The target is an ATP-binding protein from Streptomyces.

Target sequence: MPEMDIAEQVRTLLTTRFGVDPVSVTADATLRKLGVDSLALEELRLLIEDGLEVDLEDAELTPRNSFGQLLAAVHSAAA

Starting antibody Fv, with each chain numbered sequentially: VH: EVQLVESGGGLVQPGGSLRLSCAASGFDFSKKSMNWVRQAPGKGLEWVGFIRRESARSTTEYSTSVKGRFTISRDNSKNTLYLQMNSLRAEDTAVYYCARQEAFFSLEFWGQGTLVTVSS VL: DIQMTQSPSSLSASVGDRVTITCRASSSVSWVHWYQQKPGKAPKLLIYDASNLQSGVPSRFSGSGSGTDYTLTISSLQPEDFATYYCQQGWDYPYTFGQGTKLEIK

Computed backbone of the complex, before any changes:
Amino acid sequence: MPEMDIAEQVRTLLTTRFGVDPVSVTADATLRKLGVDSLALEELRLLIEDGLEVDLEDAELTPRNSFGQLLAAVHSAAA
Amino acid sequence: EVQLVESGGGLVQPGGSLRLSCAASGFDFSKKSMNWVRQAPGKGLEWVGFIRRESARSTTEYSTSVKGRFTISRDNSKNTLYLQMNSLRAEDTAVYYCARQEAFFSLEFWGQGTLVTVSS
Amino acid sequence: DIQMTQSPSSLSASVGDRVTITCRASSSVSWVHWYQQKPGKAPKLLIYDASNLQSGVPSRFSGSGSGTDYTLTISSLQPEDFATYYCQQGWDYPYTFGQGTKLEIK
Repeated sequence: MPEMDIAEQVRTLLTTRFGVDPVSVTADATLRKLGVDSLALEELRLLIEDGLEVDLEDAELTPRNSFGQLLAAVHSAAA
Repeated sequence: EVQLVESGGGLVQPGGSLRLSCAASGFDFSKKSMNWVRQAPGKGLEWVGFIRRESARSTTEYSTSVKGRFTISRDNSKNTLYLQMNSLRAEDTAVYYCARQEAFFSLEFWGQGTLVTVSS
Repeated sequence: DIQMTQSPSSLSASVGDRVTITCRASSSVSWVHWYQQKPGKAPKLLIYDASNLQSGVPSRFSGSGSGTDYTLTISSLQPEDFATYYCQQGWDYPYTFGQGTKLEIK
């Protein structure tokens, strides 16, 4: 299995697809503070699920969750 | 041991319809997103579309060249992927491959392809 | 749609040569992959996510790049490497391929 850098991949999605300032992407930054509302979060979830072939359906993520919490959910879902 | 075998290709007139099948074996089919890729004779590869795994509700996305005319579906009980092609045009002439999606939308496992010829 | 443009479209080389093929994306991407295709056969995945060598692929193949510019390098050509090579982005649908680079014996 190739080694994945989940944090780098998700950070790249945020900065490239959602226009998030890279400097703002810290572990404690909430997704809402990064400009990711409920609609954007649904799109981000789909991009992560499709690209990493993981299921995030059990993760109860909202814009109030932090980038670090998103990463933890993705790590937990990765098999 | 992973195997993908396309079938259903043939000669069809413009405006006609054809359904391709891709029989899958050697893996848990329902857990994998599946892609169709085509290649016109002597030309490059063109992504046609994909269908998501069952847990992602088997939703689909299509290239603009086929959207509205082609429909991808799957029957997980039969380990079979389908491509329904309607309103066929001469430019749809190609070898059609099914391919299993891996991480990052890479395509490691491909079938042998099936030729569709749309003769005007 | 993200266009992937390969250079060169074709090239001739001798066994033992070092060959570099490039792929440029019309906008910044990640998840770029390289495939080899021989006549009458399905494509074979060589490199995924820019630089990861697929299992069973000889180590003379390598990939690099980020953003818009990606390269595939074959360090010492072997007779079995004469084929057509494609890049593909898996970043945003439609998941487009480059137009291909045909590598021929000089």

All structures and binding effects described here come from computation, not measurement.

Problem: What does heavy A103T + light S30N + light W31V do to the starting design?

Solution: The predicted effect is about neutral, so the start remains the incumbent. Light W31, in CDR-L1, hydrogen-bonds to target Q9 and lies against Q9, L13 and G51, while the small valine holds no lasting contact. Heavy T103 now meets target M4 and light N30 settles against target T12, which may offset the loss.

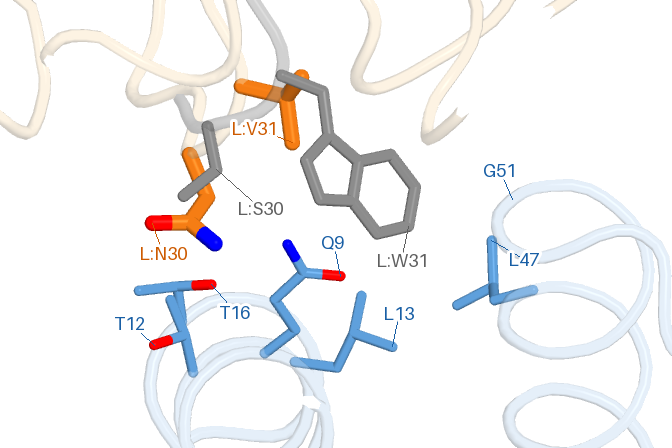
Light W31V and S30N near target Q9, T12, L13 and G51, with old side chains gray, new ones orange and target residues blue. Throughout, dashed lines are the polar contacts of just the one model drawn; the text goes by what most predictions agree on, which may be fewer bonds.

Problem: How does heavy A103G + heavy F104L in CDR-H3 fare?

Solution: Its predicted effect is positive, and it becomes the incumbent. Leucine keeps the phenylalanine's nonpolar contacts with target M4 and Q9 and its backbone hydrogen bond to G51, giving up L52. Heavy K32 gains a salt bridge to target E53, while light D92 loses one to target R17. Glycine barely reaches the target but may let the loop settle more easily.

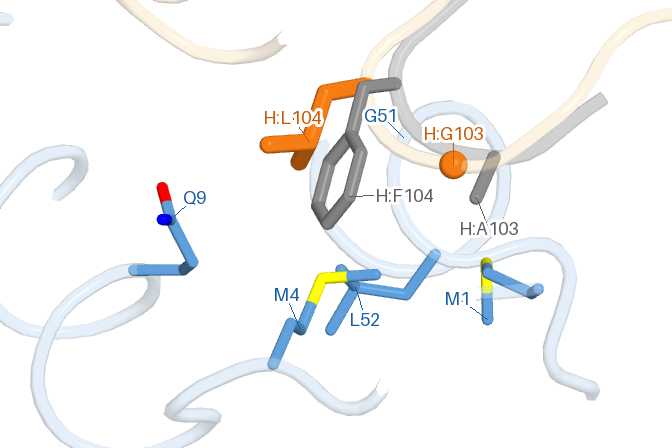
Heavy F104L and A103G near target M4, Q9, G51 and L52.

Problem: What follows from heavy S33N + heavy G103T + light D92S?

Solution: The predicted effect is strongly negative. Heavy 33 keeps its backbone hydrogen bond to target E53, light 92 still only brushes target R17, and heavy T103 rests against target P2. These small contact changes do not explain the drop.

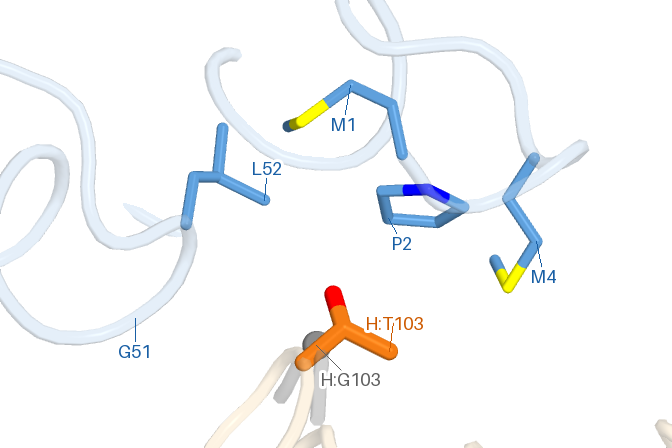
Heavy G103T near target M1, P2, M4 and G51.

Problem: How does the variant heavy K31V + heavy G103W + light W91H compare with the incumbent?

Solution: Here the predicted effect is negative. Light W91, in CDR-L3, spreads across target T12, L13, T16 and R17, but the smaller histidine keeps only R17, probably leaving helix surface uncovered. Heavy W103 meets target P2 as light Y48 loses it. Heavy 31 remains marginal.

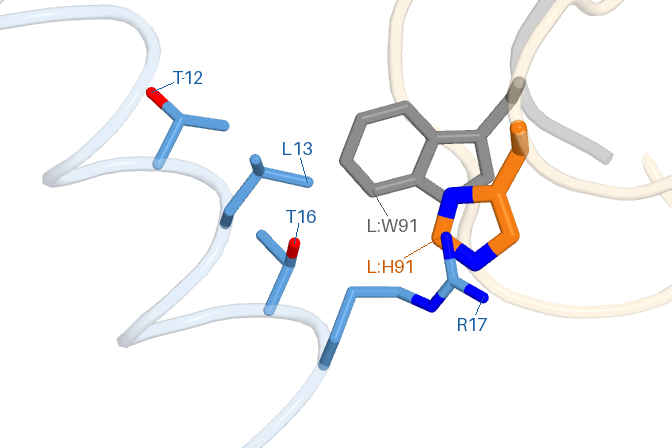
Light W91H near target T12, L13, T16 and R17.

Problem: What happens with heavy R53L + heavy G103E + heavy F105E?

Solution: The predicted effect is strongly negative, and no reliable binding pose emerges. In the incumbent, heavy R53 in CDR-H2 forms a salt bridge with target D55 and a hydrogen bond to the V54 backbone; leucine can make neither. Heavy F105 lies against target D50 and G51, so the added glutamates may also be repelled by this acidic stretch.

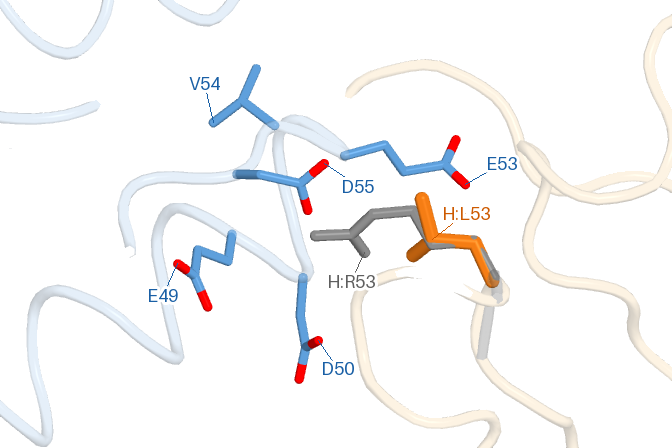
Heavy R53L near target E53, V54 and D55, with the variant laid onto the earlier design's pose.

Problem: What is the result of heavy Q101F + heavy L104K?

Solution: A strongly negative effect is predicted, with no trustworthy pose. Phenylalanine cannot reproduce the side-chain hydrogen bond from heavy Q101 to the target D50 backbone. Lysine brings a charge where heavy L104 lay against target M4 and Q9. Either could be responsible.

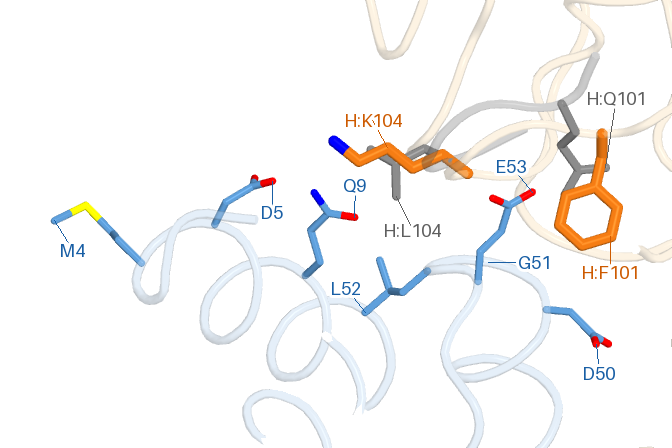
Heavy L104K and Q101F near target M4, Q9, D50 and G51.

Problem: And heavy R53N + heavy E102W + light W91H?

Solution: This variant also has a strongly negative predicted effect and cannot be placed with confidence. Neutral asparagine cannot form heavy R53's salt bridge to target D55, and histidine offers the target helix less surface than light W91. Heavy 102, which only grazed the target, gains considerable bulk. Weakening two separate anchors is a plausible cause.

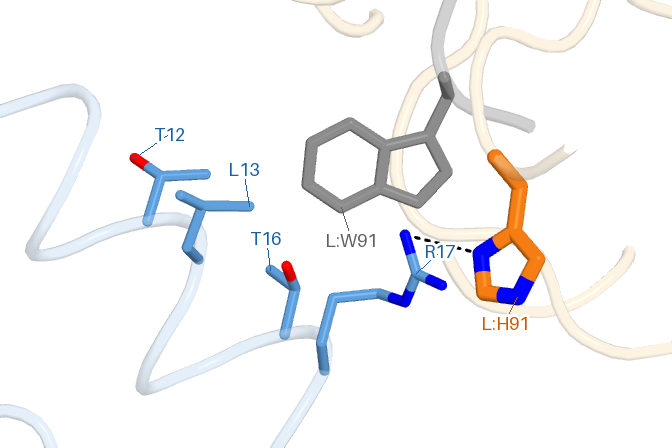
Light W91H near target T12, L13, T16 and R17.

Problem: What does heavy A56L + light S30A + light D92N do?

Solution: The predicted effect is positive, making this the incumbent. Heavy A56 in CDR-H2 had no stable contact, whereas the longer leucine reaches target E49, perhaps against its nonpolar stem. Heavy R52 gains contact with target L46, and the heavy G103 backbone bonds to target E53. Both light positions stay peripheral, though no mutation is isolated.

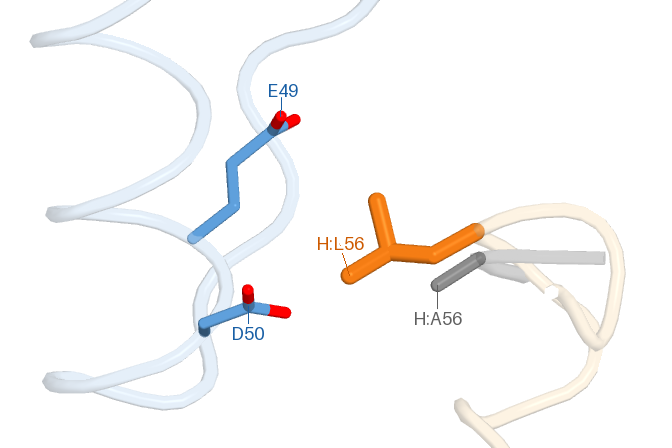
Heavy A56L near target E49 and D50.

Problem: How does heavy S33N + heavy F105G + heavy S106F fare?

Solution: Its predicted effect is negative. Heavy N33, in CDR-H1, and light Y93 gain hydrogen bonds to target D50, but heavy Q101 loses its bond to that residue's backbone, and heavy L104 leaves target Q9. Glycine gives up the ring's contacts with target D50 and G51, while heavy F106 finds no steady partner.

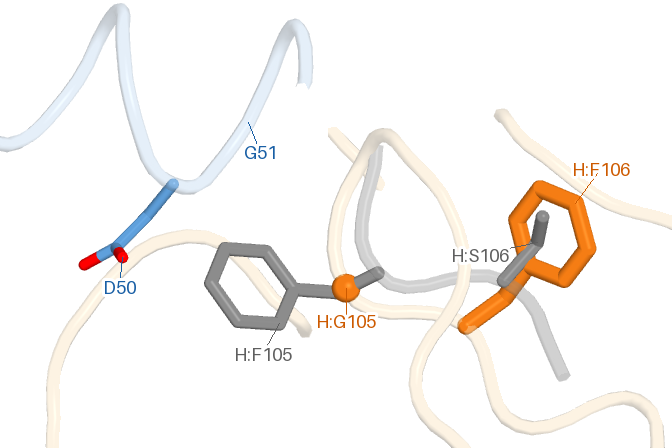
Heavy F105G and S106F near target D50 and G51.

Problem: What about heavy S33N + heavy R57G + heavy S106F?

Solution: Again a negative effect is predicted. Heavy F106 reaches target P2, which the serine did not, and heavy N33 bonds to target D50. Heavy Q101 loses its bond to the D50 backbone, and heavy R53 lifts off target E53. Heavy 57 has no steady contact before or after.

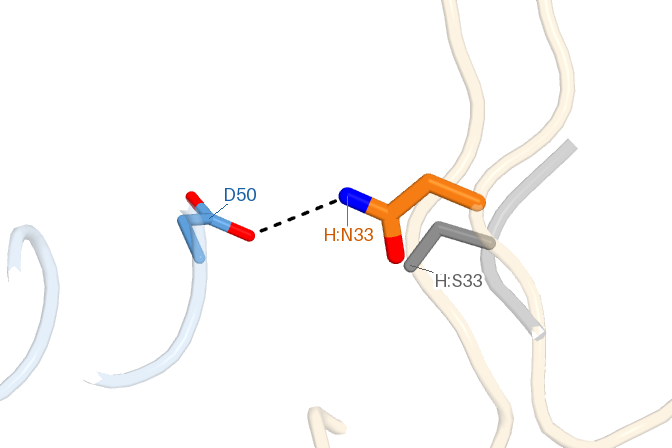
Heavy S33N near target D50.

Problem: What does heavy S33N + heavy S106F do alone?

Solution: The predicted effect stays negative, so the drop needs neither heavy F105G nor R57G. The new contacts with target D50 and P2 recur, as does the loss of heavy Q101's hydrogen bond. Adding contacts does not guarantee a better prediction.

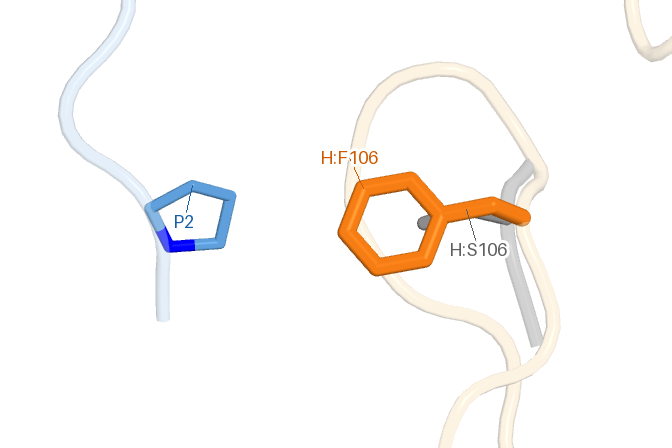
Heavy S106F near target P2.

Problem: What comes of heavy Q101H + heavy E102T + light W31S?

Solution: The predicted effect is strongly negative, and the pose is uncertain. Threonine removes a like charge beside target E53, which should help. However, histidine may not preserve heavy Q101's bond to target D50, and serine cannot cover target L13 and G51 as light W31 does. Since an earlier variant tolerated light W31V, losing the tryptophan may not be the whole explanation.

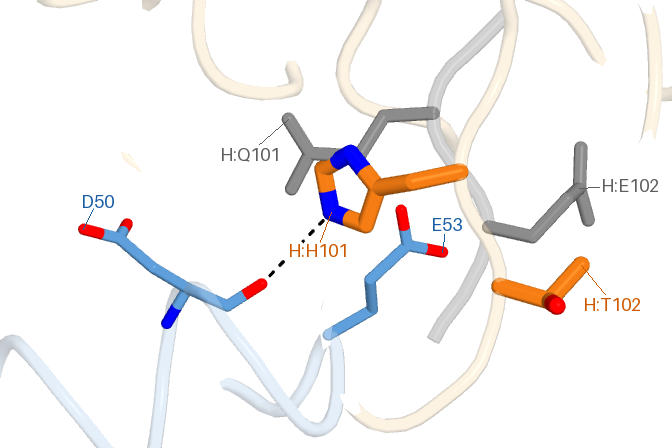
Heavy Q101H and E102T near target D50 and E53.

Problem: How does heavy L104T + heavy F105H + light W31Y compare?

Solution: A strongly negative effect is predicted, without a dependable pose. All three original residues contact target G51, and heavy L104 and light W31 also meet target Q9. Making them smaller and more polar together may undo that snug cluster.

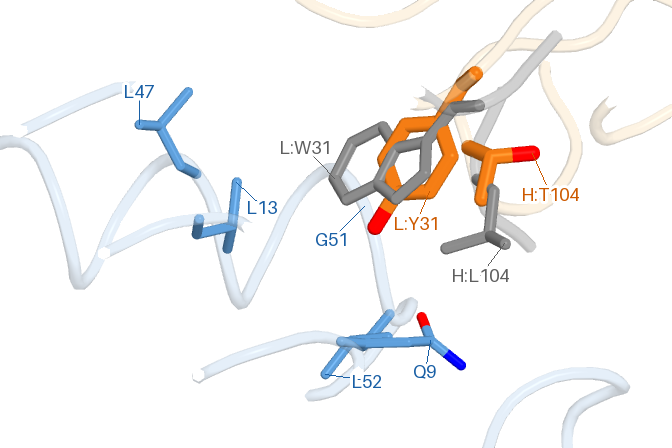
Light W31Y and heavy L104T near target Q9, L13 and G51.

Problem: What happens with heavy F50H + heavy F105G + heavy S106F?

Solution: The predicted effect is positive, and this variant takes over as incumbent. Heavy F106 meets target P2, G105 only skims target G51, and H50 loses the phenylalanine's faint contact with target D50. Target E53 gains two hydrogen bonds from heavy S33 and a salt bridge from heavy R53. These may outweigh the lost contacts of heavy R52 with target L46, Q101 with target D50 and G103 with target E53.

The same two CDR-H3 mutations had a negative predicted effect alongside heavy S33N. Keeping the serine, adding heavy F50H, or both therefore makes the difference.

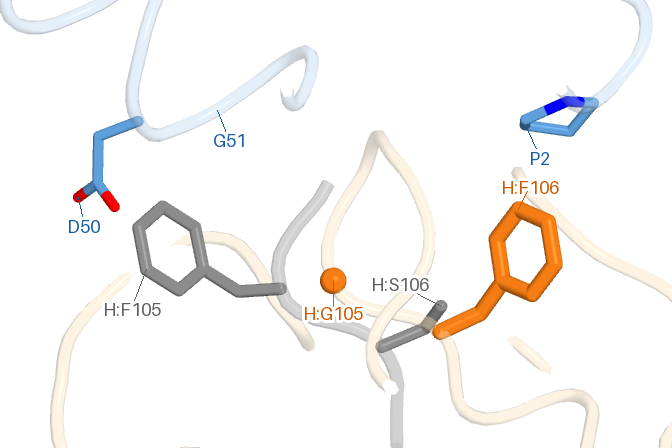
Heavy F105G and S106F near target P2, D50 and G51.

Problem: What is the result of heavy R53L + heavy L104G + light Y93R?

Solution: The predicted effect is strongly negative. Heavy L53 still touches target E53 but forfeits the salt bridges to E53 and D55 and the hydrogen bonds to the E49 and V54 backbones. Heavy G104 keeps the backbone bond to target G51 but leaves M4 and Q9. Light R93 turns a hydrogen bond to target D50 into a salt bridge, apparently too little to compensate.

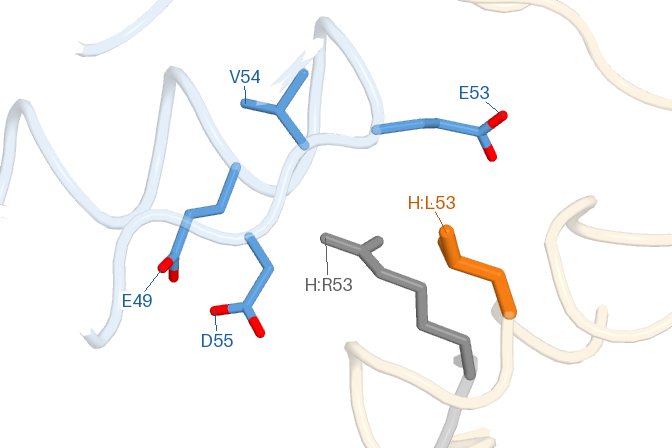
Heavy R53L near target E49, E53, V54 and D55.

The best design carries heavy F50H + A56L + A103G + F104L + F105G + S106F and light S30A + D92N. Its predicted interface is confident, and its predicted effect relative to the start is strongly positive.

Final sequence: VH: EVQLVESGGGLVQPGGSLRLSCAASGFDFSKKSMNWVRQAPGKGLEWVGHIRRESLRSTTEYSTSVKGRFTISRDNSKNTLYLQMNSLRAEDTAVYYCARQEGLGFLEFWGQGTLVTVSS VL: DIQMTQSPSSLSASVGDRVTITCRASSSVAWVHWYQQKPGKAPKLLIYDASNLQSGVPSRFSGSGSGTDYTLTISSLQPEDFATYYCQQGWNYPYTFGQGTKLEIK

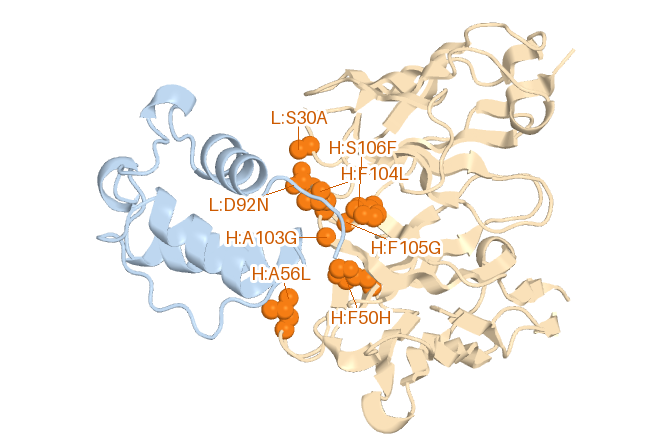
The final complex, with the target pale blue, the binder pale orange and side chains that differ from the start as orange spheres.

The predictions favor positive charge and hydrogen-bond donors against the target's acidic stretch: heavy R52 and light Y93 at D50, heavy R53 at E53 and D55, heavy S33 at E53 and heavy S55 at D55. They also favor nonpolar coverage, with light W91 along target T12, L13, T16 and R17, light W31 at Q9, L13 and G51, heavy L104 at M4 and Q9, heavy L56 at E49 and heavy F106 at P2.

They disfavor variants that remove heavy R53, shrink light W91, make heavy 104 polar or tiny, enlarge heavy G103, add acids to CDR-H3 or include heavy S33N. These mutations always came in combinations, so each individual preference is an inference.